Mutations in a minibinder against DNA polymerase III subunit delta

The target is DNA polymerase III subunit delta from Nautiliaceae.

Target sequence: MSKIIVTNDFEKLIEETKADEKIVVDEFKVEHVGMLKDVSYLTSKNKKTILIAAKKYNLISQNALLKILEEPPANTDFILVTTSKYALIDTIKSRLSIEYKKYENKQELDINLDKINNELILDLLKKDLDKEEIKLIIYNLINKKNLKNEELKVLSNAVKMLELNIEKKAVLAYIMLYFKGKE

Starting binder sequence: NKRREKLFEEIERLLEDLKERVTDKKHIQKLEFGISYLRLLRAFVERHEKDKKFVRFHLRAFERYLEFLIKNIKSFKEELKDVLGKFRKIIEEF

All structures and binding outcomes here come from computational prediction, and none has been measured.

1. The first mutant, Y65->H in the binder's third helix, ranks better than the starting design. The tyrosine lies against target I166, E167 and A170, whereas histidine reaches only I166. Binder F68 also loses touch with target E167, while binder F44 picks up target K180. A smaller ring may sit more comfortably beside this target loop, even though it touches less of it. This mutant becomes the parent.

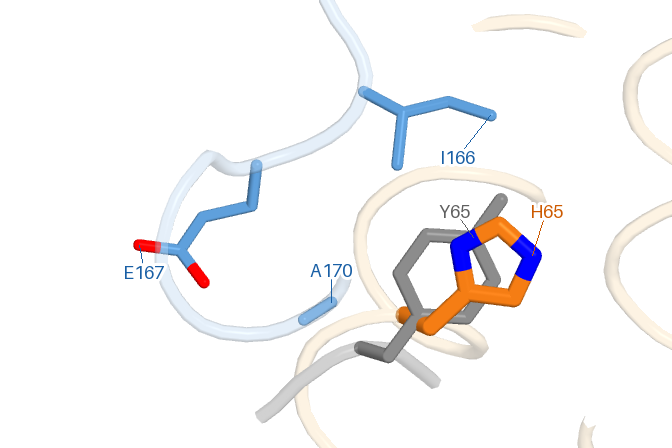
Y65->H beside target I166, E167 and A170, with the old side chain in gray, the new one in orange and target residues in blue. These views use one predicted model apiece and draw its polar contacts as dashes; the text counts only contacts that most of the models share.

2. R64->L, next door in the same helix, is computed to be favorable. Arginine's salt bridge with target E167 gives way to leucine resting against target K169, probably on the hydrocarbon part of the lysine. Binder Y37 gains a hydrogen bond to the backbone of target A170, and binder F57 meets target K169 and M176, though the binder's phenylalanines pull away from target N118 and L122. A salt bridge exposed to water is often worth little, so nonpolar contact may be the better trade. L64 is carried forward.

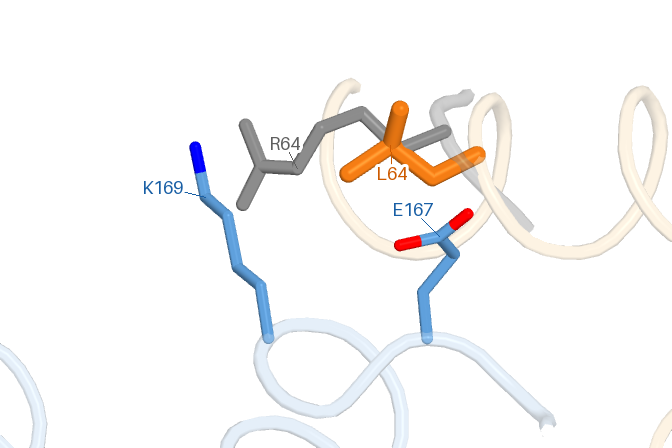
R64->L with target E167 and K169.

3. H65->Y restores the original tyrosine and gives a far poorer predicted binder. Either ring touches target I166, so the visible damage is elsewhere: binder F57 and L64 both lose target K169, and binder L40 loses target L177. The longer ring may nudge the binder out of its seat. The parent keeps H65.

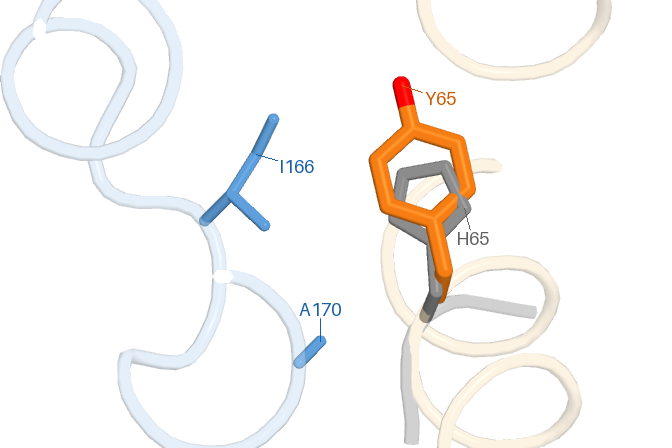
H65->Y with target I166 and A170.

4. With Y37->F in the binder's second helix, predicted binding is about the same. Removing the hydroxyl removes the hydrogen bond to the backbone of target A170, but the ring stays against target A170, Y174 and L177 and adds A173. Binder F57 also reaches target A173, and binder S36 settles against target Y174. The ring seems to matter more than its hydroxyl, or else the added contacts make up the loss. The parent retains Y37.

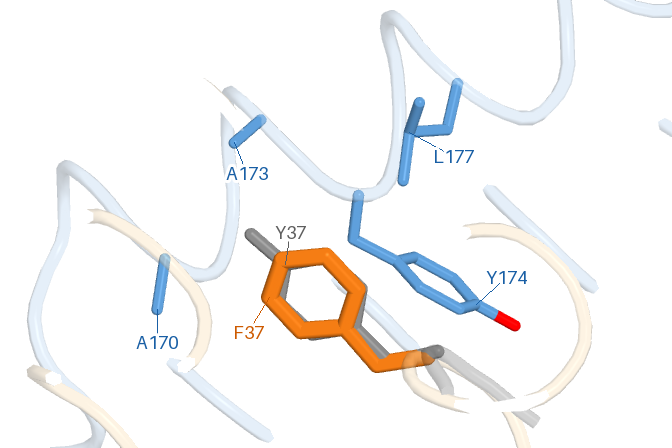
Y37->F among target A170, A173, Y174 and L177.

5. L40->Q, one turn along the second helix, ranks worse. Leucine sits against target Y174, L177 and Y178, and glutamine holds on to L177 alone. A polar amide is probably a poor match for this patch of aromatic and aliphatic side chains. A new hydrogen bond from binder R47 to the backbone of target G181 does not rescue the mutant, and L40 stays.

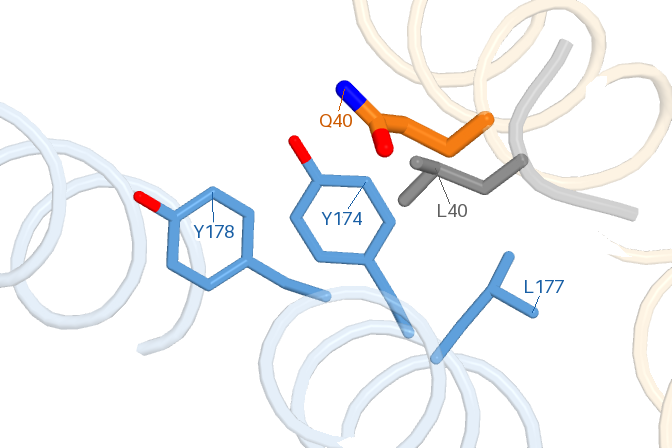
L40->Q facing target Y174, L177 and Y178.

6. Predicted binding is weaker with K30->L, earlier in the second helix. Lysine and leucine both touch target L164, and binder F54 and F57 even regain target L122, so the contacts do not account for the drop. Lysine can offer its hydrocarbon stem to a leucine while leaving its charge in water, which may suit this spot. The mutation is dropped.

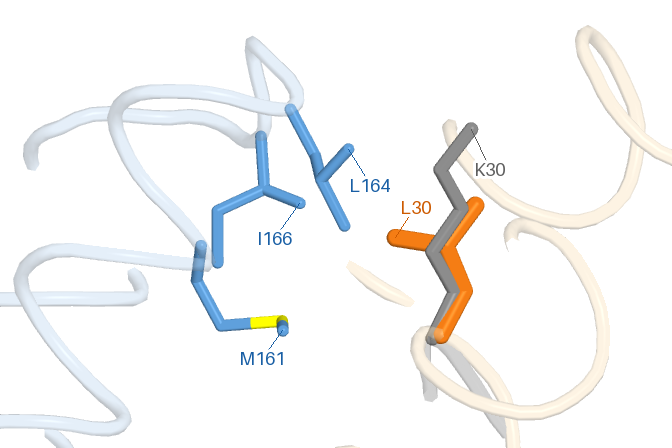
K30->L near target M161, L164 and I166.

7. D82->E leaves the ranking essentially unchanged. This position is in the binder's fourth helix, and neither acid makes a lasting contact with the target. Adding a methylene group while keeping the charge would be expected to do little so far from the interface. The parent stays as it is.

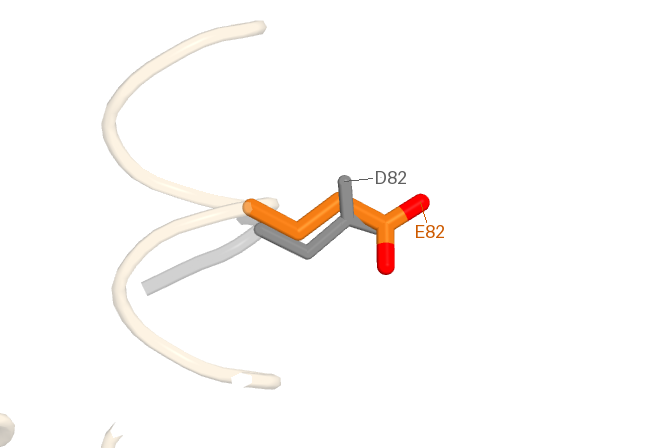
D82->E, with no target residue close enough to be drawn.

8. S36->W, in the second helix, is computed to be unfavorable. The small serine makes a hydrogen bond to target Y174. Tryptophan gives that up and only grazes target N157. The indole apparently finds no pocket to fill, so its extra nonpolar surface brings little in return. Serine is kept.

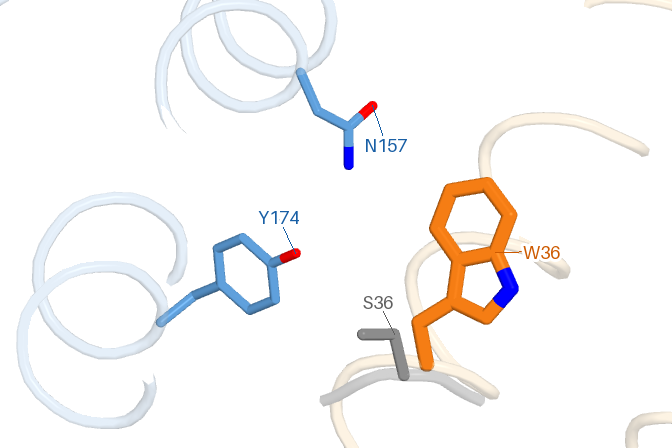
S36->W with target N157 and Y174.

9. The F44->Y mutant, changed farther along the second helix, is a better predicted binder. Phenylalanine leans on target L177. Tyrosine keeps that contact, adds target G181 and forms a hydrogen bond with target N118. Binder F54 returns to target N118 and binder F57 gains target I121 and L122, although F57 leaves target M176 and binder Y37 loses its bond to the target A170 backbone. The hydroxyl plausibly helps by finding a polar partner while the ring stays on its nonpolar one. This mutant is the new parent.

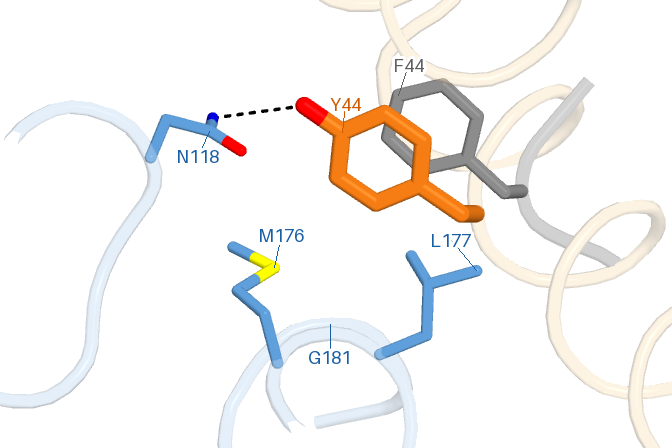
F44->Y with target N118, M176, L177 and G181.

10. F33->L, in the second helix, ranks far worse. The phenyl ring spans target M161, I166 and Y174, while leucine keeps only M161 of these and shifts toward target N157 and K160. Binder K26, F57 and H58 also lose their respective contacts with target L164, I121 and N118. Binder Y37 regains its backbone bond and F57 reaches target A173, but these do not compensate. Being hydrophobic seems insufficient here, and the site probably needs the breadth of a ring. F33 remains.

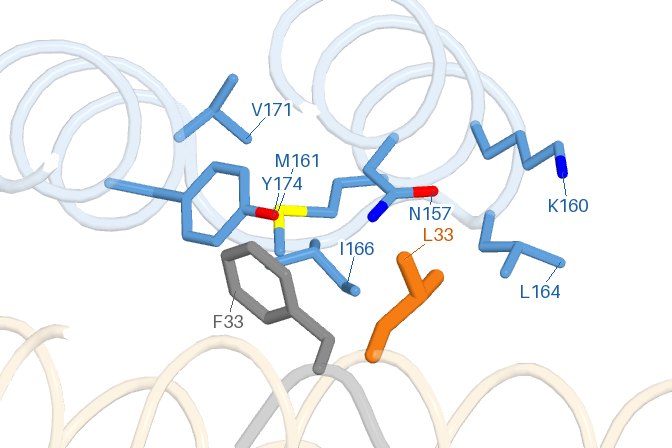
F33->L with target N157, K160, M161, L164, I166, V171 and Y174.

11. L40->I makes predicted binding weaker. Isoleucine touches the same target residues as leucine, Y174, L177 and Y178, and the only contact lost is between binder A61 and target K169. That explains little. Isoleucine branches closer to the backbone, which may spoil the fit and is somewhat less favorable in a helix. The parent keeps leucine.

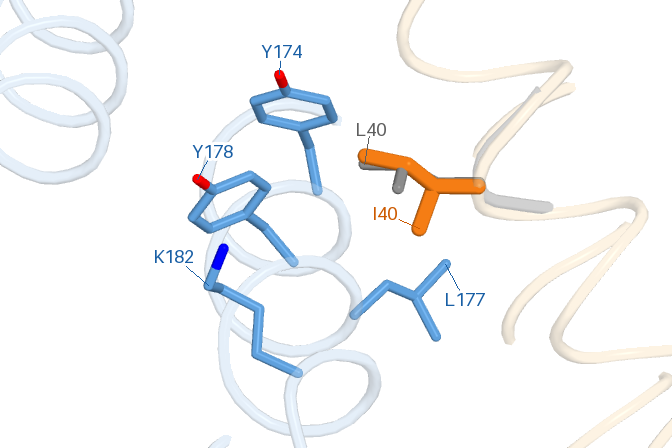
L40->I with target Y174, L177, Y178 and K182.

12. F54->M, in the third helix, yields a poorer predicted binder. Phenylalanine rests on target N118 and L122, whereas methionine leaves both and just brushes target M176. The hydrogen bonds from binder Y44 and H58 to target N118 disappear, and binder F57 trades target I121 for M176, while binder Y37 recovers its backbone bond. The rigid ring may steady this end of the interface in a way that a flexible chain cannot. F54 is retained.

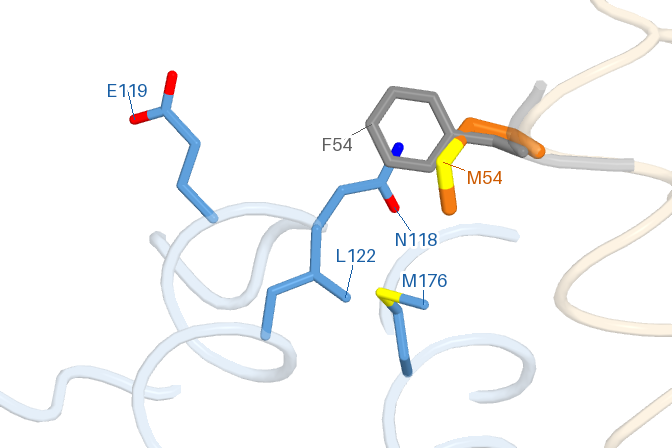
F54->M with target N118, E119, L122 and M176.

13. H65->Y, now on the parent carrying Y44, again ranks far worse. Tyrosine keeps target I166 and adds A170, yet binder Y44 and H58 lose their hydrogen bonds to target N118, and binder F57 loses target I121. As in mutant 3, the losses lie away from the mutated residue, consistent with the larger ring shifting the binder as a whole. Histidine stays.

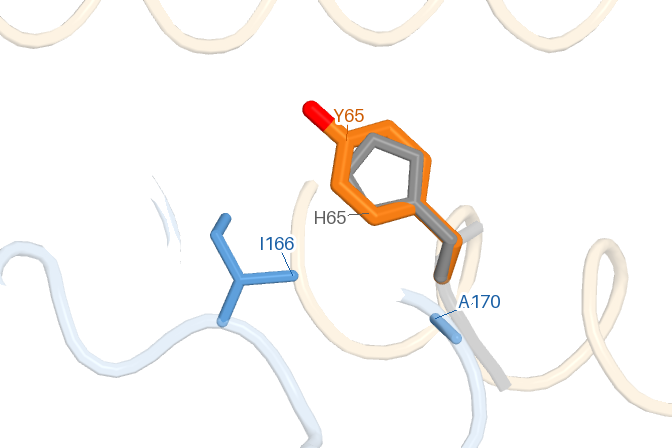
H65->Y in the Y44 parent, with target I166 and A170.

14. L40->V is computed to be unfavorable. Valine still reaches target Y174, L177 and Y178, though binder F57 slips off target I121. Like isoleucine, it branches next to the backbone, and it is also smaller than leucine. Taken with the glutamine result, this suggests that the position depends on both nonpolar character and leucine's particular shape. The parent is unchanged.

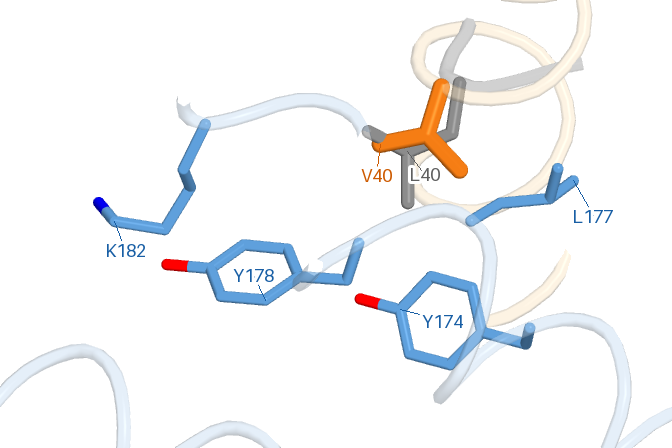
L40->V with target Y174, L177, Y178 and K182.

15. For K26->L, early in the second helix, predicted binding is weaker. Both side chains touch target L164, so leucine gains no new partner, and binder F57 loses target I121 across the interface. The local contacts offer no clear cause. As at binder position 30, lysine may simply be better suited to a partly exposed edge. K26 is kept.

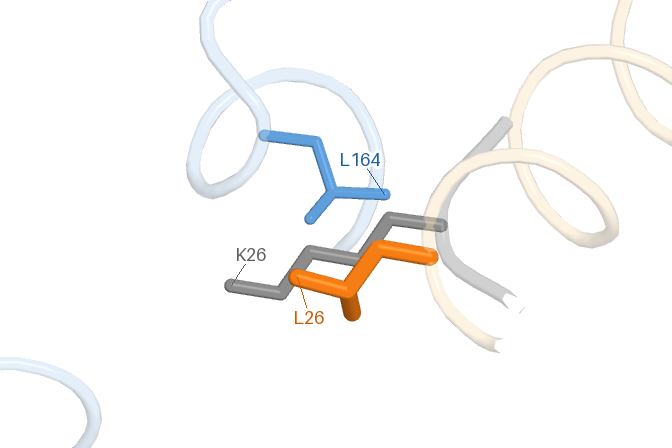
K26->L beside target L164.

The best design overall is mutant 9, which carries Y65->H, R64->L and F44->Y. It ranks far better than the starting design, and its interface is predicted with confidence.

Final binder sequence: NKRREKLFEEIERLLEDLKERVTDKKHIQKLEFGISYLRLLRAYVERHEKDKKFVRFHLRAFELHLEFLIKNIKSFKEELKDVLGKFRKIIEEF

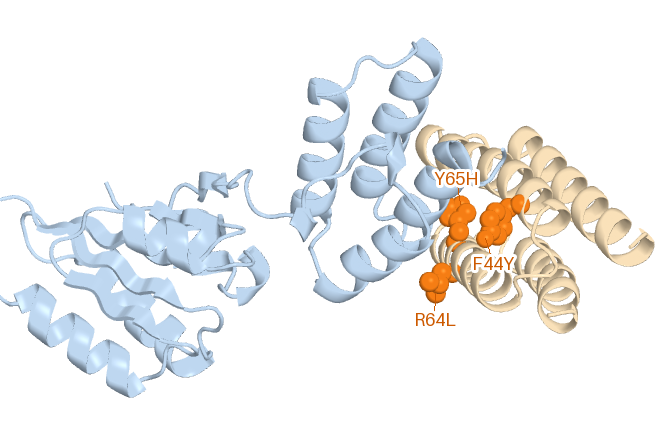
The whole final complex, with the target in pale blue, the binder in pale orange and the side chains that differ from the start as orange spheres.

For this target, the predictions favor a nonpolar center supplied by the binder's second helix. Position 33 needs an aromatic ring across target M161, I166 and Y174. Position 37 takes tyrosine or phenylalanine against target A170, Y174 and L177, and position 40 prefers leucine against target Y174, L177 and Y178. Beside them, a small serine at 36 supplies a hydrogen bond to target Y174.

At one end of the site, the models favor binder Y44 and F54 around target N118. Binder H58 also bonds to that asparagine, and binder F57 covers target I121, L122, L125 and K169, though neither was mutated. At the other end, they favor a compact histidine at binder position 65 against target I166, and leucine at 64 against target K169 in preference to a salt bridge with target E167.

The predictions argue most strongly against tyrosine at binder position 65 and leucine at 33. They also disfavor glutamine, isoleucine or valine at 40, tryptophan at 36, methionine at 54, and leucine in place of the lysines at 26 and 30. Fit appears to count for more here than added bulk or hydrophobicity.